The target is the DUF6647 domain-containing protein from a Candidatus Competibacteraceae bacterium; DUF marks a domain of unknown function. The chain shown may be only one domain of it.

Target sequence: MNEIIASLMAWAVSQSGYSAPPVLPVIEYLPTQAFVEQVCPHSAQCTVRGYYADGSKTIVLDESLRELKQNRRARAMLVHEMVHYLQDRSGRWGAKTCQTWIEREREAYRAQLRYLATQGVHPTLLLMPPFNVAKCKETMAERPAGEQL

The site combines a helical face with the loops beside it. The helices contribute a row of arginines (R72, R73, R106, R110, R114), along with Y109 and L113. The loop from G120 to L127 is mostly uncharged and includes H122, P123, T124 and several leucines, while F131 to A134 form a further edge. A binder therefore meets positive charge and greasy surface side by side.

The binder is an antibody Fv, a heavy and a light variable domain. Its residues carry the prefix H: or L:, numbered sequentially along each chain; residues without a prefix belong to the target.

Starting binder, heavy chain then light chain: VH: DVQLQESGPSLVKPSQTLSLTCSVTGDSITSLLWSWIRKFPGNRLEYMGYVLFDEITFYNPSLKSRISITRDTSKNQYYLDLNSVTTEDTATYYCANDDSDYWGQGTLVTVSA VL: DIVLTQSPATLSVTPGNSVSLSCRASQSVGDGLHWYQQKSHESPRLLIKAANKLESGIPSRFSGSGSGTDFTLSINSVETEDFGMYFCQQIEDNLATFGGGTKLEIK

Predicted starting complex, target first:
């Protein structure tokens, strides 16, 4: 088992207040083009570098983040997605609404930013998407029925 | 959109404490990081420090013993206190949010006897 | 401490021409470098995040390149509204150091 992965999960648990998971998520790395096709199919310019879909038990990262020992920002991105894994496993997040999406992202960003600060890296998100409840509701009205964000 | 506005005195005497307020508006956005930056005469920018949600701070070592950055979330306000100022602290002070995506308009503070 | 050196200090250009502004770090900052524009009597405006990510609402004539220690901000076909100060900022460490700036002025 990768000690780094276990250490990051312990951090995510400590910062989020969710119970420690009995099983760690699988971590999958994709080349950037494949990542963008899978994660951002509707975006002309995708800045997302990590992703977790509820139910998948798999965190997907861009290949450039593979070297976790050397890359403090990659570790912070993984922490962000680990919070989403914990949220999924918690069973606390019923219907997917704009409000619940925003609160879930805030929990993930908090853990990520605190990790960056403890690592001596300026805790900017670099690629923090703006989120706003009104904008999210507008976007959801335009999405296909099977995609509730 | 988020809007930030600095307020406080424009003139402070040497040895006093400079106290500034950053007021934030934008009802549906909650920021996780708040910072203060100042610009000296001569166009030099200095990152003064930040506060994350709750409690984690960083202060530029050049200011460490003199600076405090705090917040009051009930008022959507963030504060800068800089103790024991000298004329070298004369600058335009900015508050900024998150990745410095949003900046206040800046407030000039002159330290003079 | 990471020192950012911007060059040239002043750059004079005729509108319509293209320019490149340099920012050099004293040690590697990876891709952790932002570019800002500050016009007279305005607050700084973020142009480029993370070396090469153009901010929403910034004209496409602006672009950034580089990594590690050497970074470039390019402006293709400078317009009269582009004149002012340009600053780089490193965000690799908590000091978040700014460069000394480049003044872009009309020739």
């Amino acid at each position: 088992m990768n000690e780094i992965i276990a250490s990051l999960m312990a951090w995510a648990v400590s910062q989020s207040g969710y119970s420690a998971p009995p099983v760690l998520p699988v971590i999958e790395y994709l080349p950037t083009q494949a990542f963008v096709e899978q994660v951002c199919p509707h975006s002309a310019q995708c800045t997302v570098r990590g992703y977790y879909a509820d139910g998948s038990k798999t965190i997907v990262l861009d290949e450039s983040l593979r070297e976790l020992k050397q890359n403090r920002r990659a570790r912070a991105m993984l922490v962000h997605e680990m919070v989403h894994y914990l949220q999924d496993r918690s069973g606390r997040w019923g219907a997917k609404t704009c409000q619940t999406w925003i609160e879930r992202e805030r929990e993930a960003y908090r853990a990520q930013l605190r990790y960056l600060a403890t690592q001596g890296v300026h805790p900017t998100l670099l690629l923090m998407p703006p989120f706003n409840v009104a904008k999210c509701k507008e976007t959801m009205a335009e999405r296909p029925a099977g995609e509730q964000l | 959109d988020v809007q930030l506005q600095e307020s406080g005195p424009s003139l402070v005497k040497p040895s006093q404490t400079l106290s500034l307020t950053c007021s934030v508006t934008g009802d549906s956005i909650t920021s996780l990081l708040w910072s203060w930056i100042r610009k000296f005469p001569g166009n030099r920018l200095e990152y003064m420090g930040y506060v994350l949600f709750d409690e984690i701070t960083f202060y530029n070592p050049s200011l460490k013993s003199r600076i405090s950055i705090t917040r009051d979330t009930s008022k959507n306000q963030y504060y800068l206190d800089l103790n024991s100022v000298t004329t070298e602290d004369t600058a335009t002070y900015y508050c900024a949010n998150d990745d410095s995506d949003y900046w206040g308009q800046g407030t000039l503070v002159t330290v003079s006897a | 401490d990471i020192v950012l050196t911007q060059s040239p200090a002043t750059l004079s250009v005729t509108p319509g021409n293209s320019v490149s502004l340099s920012c050099r770090a004293s040690q590697s900052v990876g891709d952790g470098l932002h570019w800002y524009q500050q016009k007279s009597h305005e607050s700084p405006r973020l142009l480029i995040k993370a070396a090469n990510k153009l901010e929403s609402g910034i004209p496409s004539r602006f672009s950034g390149s580089g990594s590690g220690t050497d970074f470039t901000l390019s402006i293709n076909s400078v317009e009269t509204e582009d004149f002012g100060m340009y600053f780089c900022q490193q965000i690799e460490d908590n000091l978040a150091t700014f460069g000394g700036g480049t003044k872009l002025e009309i020739k």

The structures and binding effects described here are all computed, not measured. Each round changes the best design so far, and a variant is carried forward only if it is predicted to improve on that design.

The first round makes the mutation L:E92W in the third light-chain loop. L:E92 forms salt bridges with R72 and R73. The variant ranks worse, so the starting design stays in place. L:W92 lies against R72, and H:D98 gains contact with T124, but the salt bridges are gone. A likely reason is that an uncharged ring cannot replace a negative charge between two arginines.

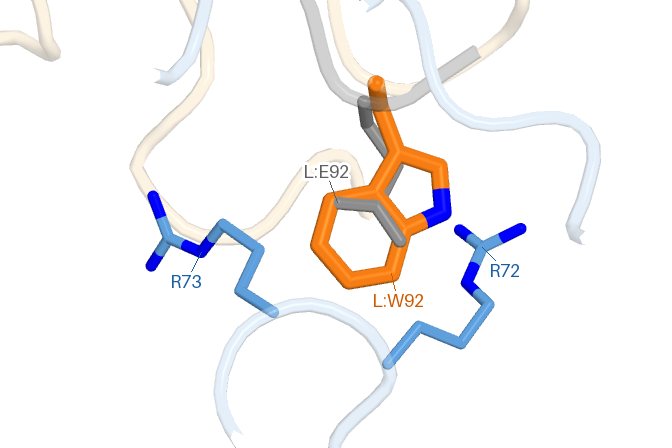
Close-up of L:E92W, with the old side chain gray, the new one orange and target residues R72 and R73 blue. The close-ups each come from a single predicted structure, whose polar contacts are dashed; the description keeps to bonds found in a majority of the models.

The second round turns to the second heavy-chain loop with H:Y50R. H:Y50 rests its ring on H122 and P123. The mutation is predicted to be deleterious and is dropped. The model does not place the arginine reliably, so its contacts explain little; loss of the aromatic surface is one plausible cause.

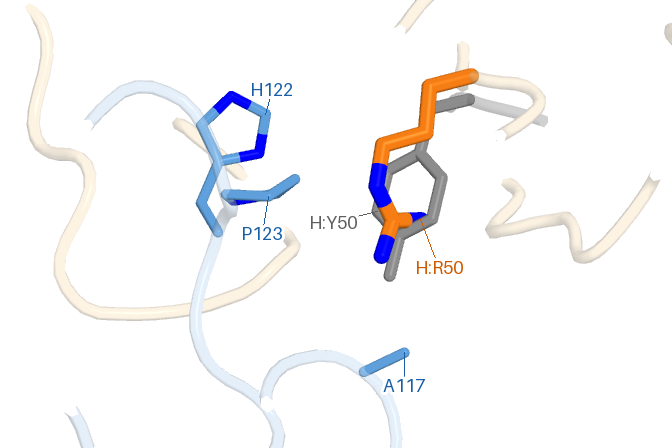
Close-up of H:Y50R near target residues A117, H122 and P123.

The third round pairs H:F53R with H:D99I. H:F53 sits on R110, and the side chain of H:D99 hydrogen-bonds to T124 and to the backbone of L126. Together the mutations are predicted to be neutral, and the best design so far does not change. The binder shifts on the target. H:R53 now lies near R106, which has the same charge, and H:I99 makes only slight contact with M128. L:K49 also loses its contact with L126, but H:D54 gains a salt bridge with R110. That new charge pair may offset the losses, though the contributions of the two mutations cannot be separated.

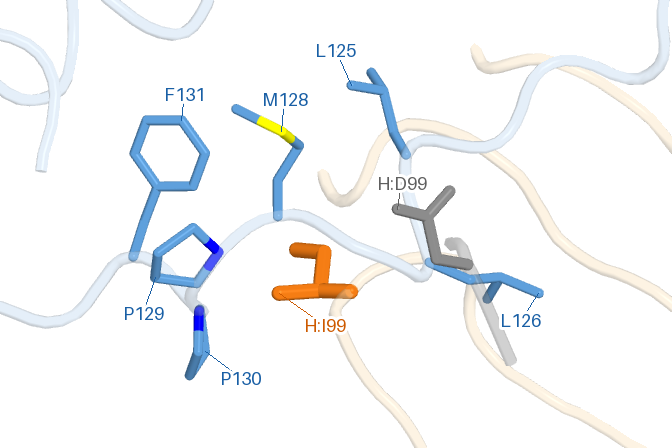
Close-up of H:D99I, with the old binder laid onto the new pose and target residues L125, L126, M128, P129, P130 and F131 shown.

The fourth round tests position 99 alone, with H:D99N, again replacing the aspartate that bonds to T124 and the backbone of L126. It is computed to be neutral and is not kept. H:N99 still hydrogen-bonds to T124, through both side chain and backbone, and its side chain reaches the backbone of L125 instead of L126. L:K49 again loses L126. Asparagine is close to aspartate in size and also polar, which probably explains why so little changes.

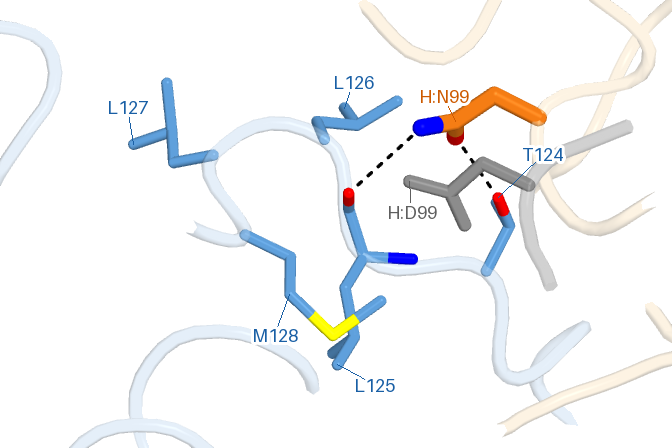
Close-up of H:D99N near target residues T124, L125, L126, L127 and M128.

The fifth round joins L:D93Y and L:A96D. L:D93 lies loosely beside G120, V121 and H122, while the small L:A96 packs against H122. This pair ranks far worse and is discarded. Neither new side chain is placed reliably, so the contacts do not show why, nor which mutation is responsible.

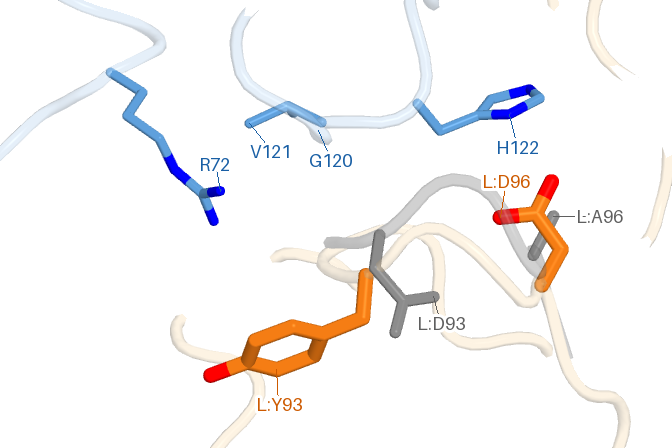
Close-up of L:D93Y and L:A96D, with the variant laid onto the earlier design's pose and target residues R72, G120, V121 and H122 shown.

The sixth round combines H:L32G with L:D93E. H:L32 packs against Y109 and L113; L:D93 has only the loose contacts just described. The result is predicted to be neutral, and the starting design remains the reference. H:G32 has no side chain to fill the greasy spot and merely grazes L125. Against that, L:E93 forms a salt bridge with R72, H:D54 forms one with R110, and the backbone of L:N94 hydrogen-bonds to H122. The polar gains may balance the hydrophobic loss.

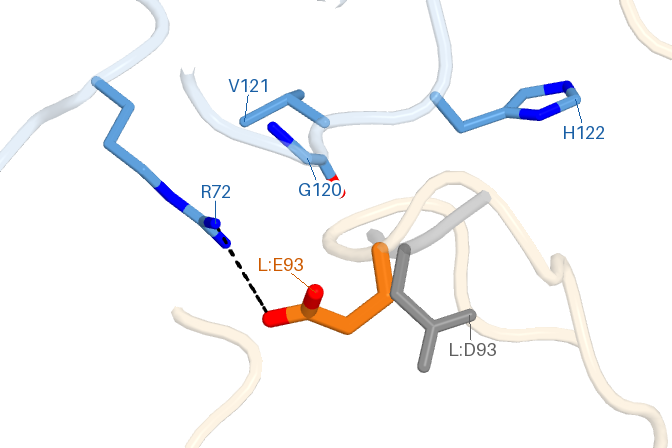
Close-up of L:D93E near target residues R72, G120, V121 and H122.

The seventh round makes one mutation, L:N94D. L:N94 has light contacts along the stretch from A117 to P123. The change is predicted to be strongly beneficial, and L:N94D becomes part of the best design so far. L:D94 now packs on G120, with a hydrogen bond between the two backbones. On the heavy chain, the backbone of H:I29 bonds to R106, and H:T30 reaches F131. No salt bridge from L:D94 appears, so the contacts do not fully explain the size of the gain; a general attraction between the added negative charge and this arginine-rich surface is a reasonable inference.

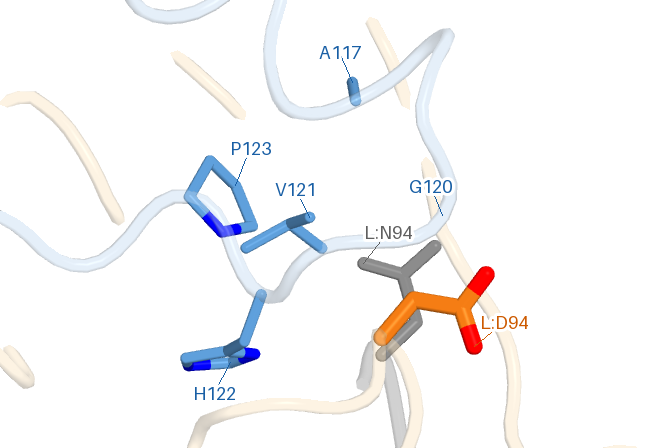
Close-up of L:N94D near target residues A117, G120, V121, H122 and P123.

The eighth round brings three mutations, H:T30S, H:L33F and L:D93E. In the current design H:T30 packs on F131, H:L33 covers H122, P123 and T124, and L:D93 still sits loosely by G120, V121 and H122. The trio ranks better, and all three are carried forward. H:S30 moves to N132, H:F33 lies on P123 and T124, and L:E93 touches its neighbors as lightly as before. Elsewhere, H:L32 reaches F131, H:F53 reaches Y109 and L:A50 meets L126. The broader aromatic surface at H:33 may help against this uncharged loop, but no variant isolates it from its partners.

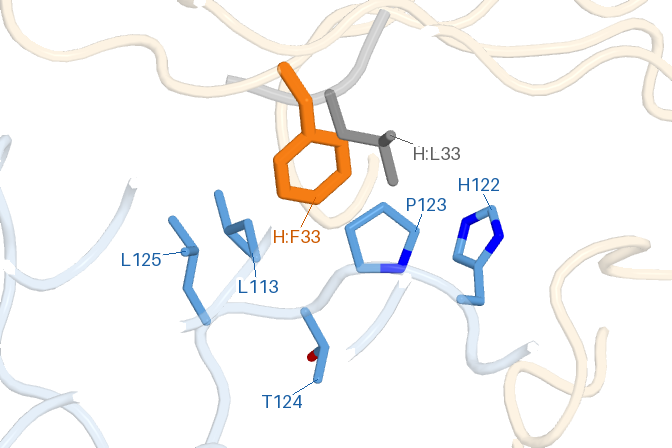
Close-up of H:L33F near target residues L113, H122, P123, T124 and L125.

The ninth round changes two neighbors in the first heavy-chain loop, H:S31I and H:L32I. H:S31 only brushes R106, whereas H:L32 packs against Y109, L113, L125 and F131. The double mutant is computed to be favorable and becomes the best design so far. H:I31 still only brushes R106. H:I32 keeps Y109, L125 and F131 but gives up L113. Nearby, the side chains of H:D27 and H:S30 gain hydrogen bonds to the backbones of A134 and V133. These added bonds are the likeliest source of the improvement, though neither mutation can be credited alone.

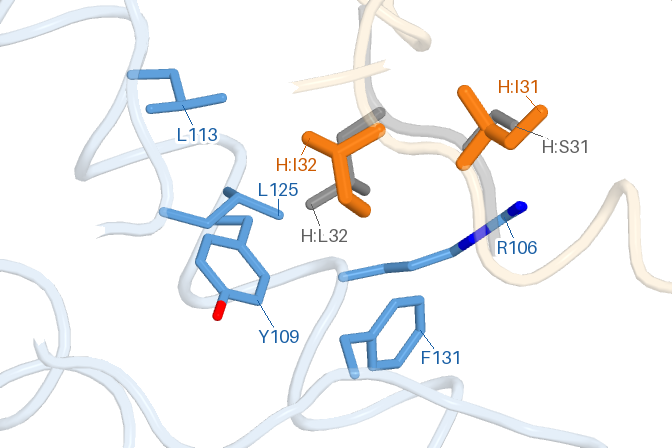
Close-up of H:S31I and H:L32I near target residues R106, Y109, L113, L125 and F131.

The tenth round pairs H:Y50N with L:G32N. H:Y50 still packs on H122 and P123, and L:G32 lies lightly beside R73. The pair is predicted to be deleterious and is not retained. H:N50 only skims H122 and P123. L:N32 does hydrogen-bond to R73, as does the backbone of L:I91, and H:S30 gains F131, yet L:D31 and L:E92 both lose their salt bridges with R73. A neutral hydrogen bond is probably a poor exchange for those charge pairs, and the lost ring at H:50 may add to the cost.

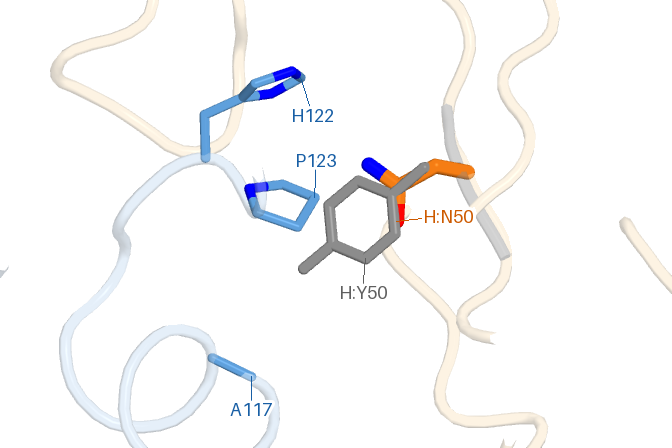
Close-up of H:Y50N near target residues A117, H122 and P123.

The eleventh round returns to H:Y50R, now in the improved background, where the tyrosine has the same two partners, H122 and P123. The variant ranks far worse, and the best design so far stands. This time the arginine is placed: it hydrogen-bonds to H122 and packs on P123. However, H:D27 loses its bond to the backbone of A134, and H:F53 loses Y109. The new hydrogen bond apparently does not make up for losing the aromatic ring and these surrounding contacts.

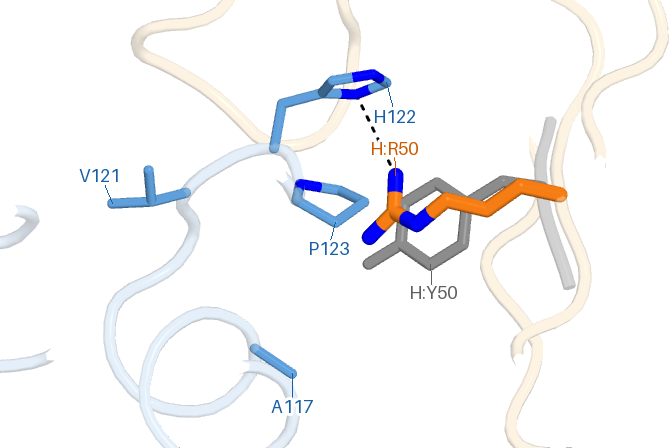
Close-up of H:Y50R in the later design, near target residues A117, V121, H122 and P123.

The twelfth round tests H:I56F together with H:D98T. H:I56 packs on R114, and H:D98 on L125. The outcome is predicted to be neutral, so neither mutation is adopted. H:F56 covers R114 and extends to A117, while H:T98 keeps L125. At the same time H:Y50 loses H122, H:L52 loses P123 and H:F53 loses Y109. The larger side chain's extra contact is probably offset by those losses.

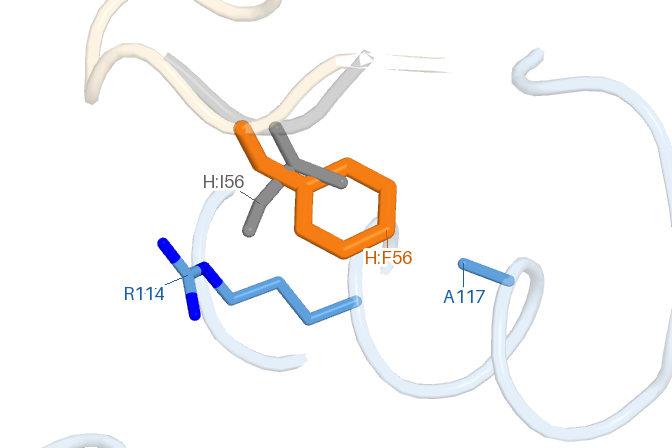
Close-up of H:I56F near target residues R114 and A117.

The thirteenth round joins H:D27M and H:F33W. The side chain of H:D27 hydrogen-bonds to the backbones of V133 and A134, and H:F33 packs on P123, T124 and L125. The combination is computed to be strongly unfavorable and is rejected. H:W33 keeps all three of its partners, but H:M27 has no stable contact with the target. H:I31 gains F131, while H:I29 loses both R106 and V133, and H:S30 loses its bond to V133. Methionine's side chain cannot supply the lost hydrogen bonds, which makes position 27 the likelier source of harm, though the pairing leaves this unproven.

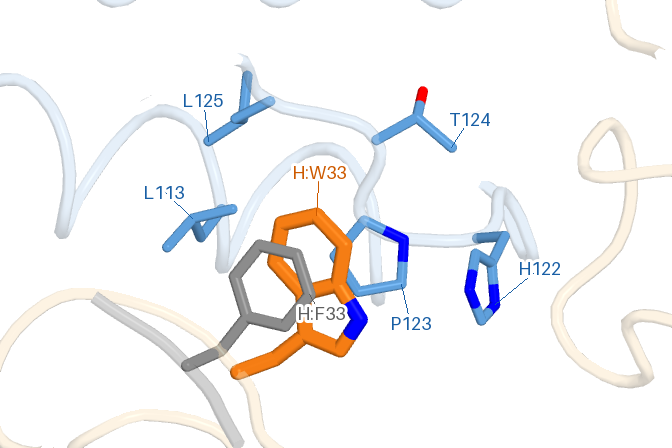
Close-up of H:F33W near target residues L113, H122, P123, T124 and L125.

The fourteenth round combines H:Y50H with L:E92Q. H:Y50 packs on H122 and P123; L:E92 forms salt bridges with R72 and R73, plus a backbone hydrogen bond to R72. The pair ranks worse and is set aside. H:H50 keeps P123 but not H122, L:Q92 has only light contacts around the arginines, and H:I56 loses R114. Glutamine carries no charge, so it cannot restore the salt bridges; the smaller ring at H:50 may also contribute.

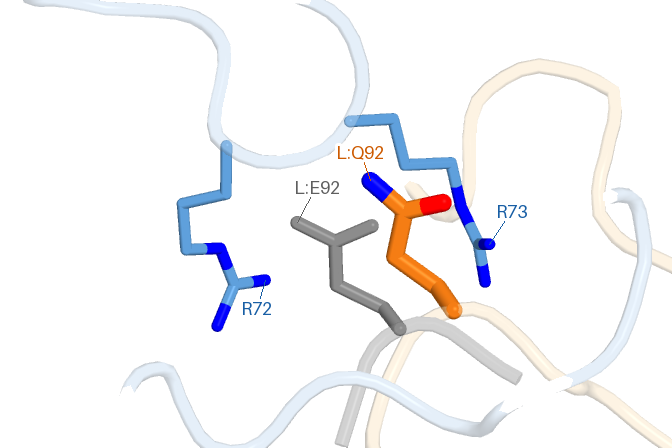
Close-up of L:E92Q near target residues R72 and R73.

The overall best is therefore the design from the ninth round, predicted to bind far better than the start. It carries H:T30S, H:S31I, H:L32I, H:L33F, L:D93E and L:N94D.

Final binder, heavy chain then light chain: VH: DVQLQESGPSLVKPSQTLSLTCSVTGDSISIIFWSWIRKFPGNRLEYMGYVLFDEITFYNPSLKSRISITRDTSKNQYYLDLNSVTTEDTATYYCANDDSDYWGQGTLVTVSA VL: DIVLTQSPATLSVTPGNSVSLSCRASQSVGDGLHWYQQKSHESPRLLIKAANKLESGIPSRFSGSGSGTDFTLSINSVETEDFGMYFCQQIEEDLATFGGGTKLEIK

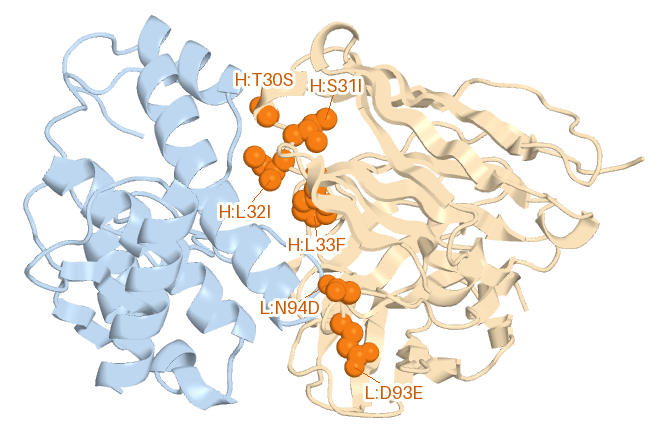
The whole final complex, with the target pale blue, the binder pale orange and the side chains that differ from the start shown as orange spheres.

What this target wants, as far as the predictions go, is negative charge facing its arginines and uncharged, often aromatic surface against its loop. They favor glutamate at L:92, facing R72 and R73: tryptophan ranks worse alone, and glutamine ranks worse alongside H:Y50H. L:D31 and H:D54 add further charge pairs, with R73 and with R110 and R114. Aspartate at L:94 has the clearest single benefit, beside G120.

At H:50 the predictions favor tyrosine, on H122 and P123. Arginine ranks worse in both backgrounds, and asparagine and histidine do so in pairs. Phenylalanine at H:33 and isoleucine at H:32 suit the greasy surface in the best design, although each arrived with other mutations, and the neutral pair containing H:L32G warns against calling position 32 essential. Keeping aspartate at H:27, bonded to the V133 and A134 backbones, also looks wise, with the doubt that its only replacement came with H:F33W.

Other positions seem more forgiving. H:D99N is neutral alone, and changes at H:53, H:56 and H:98 are neutral in pairs. The main things to avoid are removing negative charge near R72 and R73, replacing the tyrosine at H:50, and, more tentatively, putting tyrosine at L:93 together with aspartate at L:96.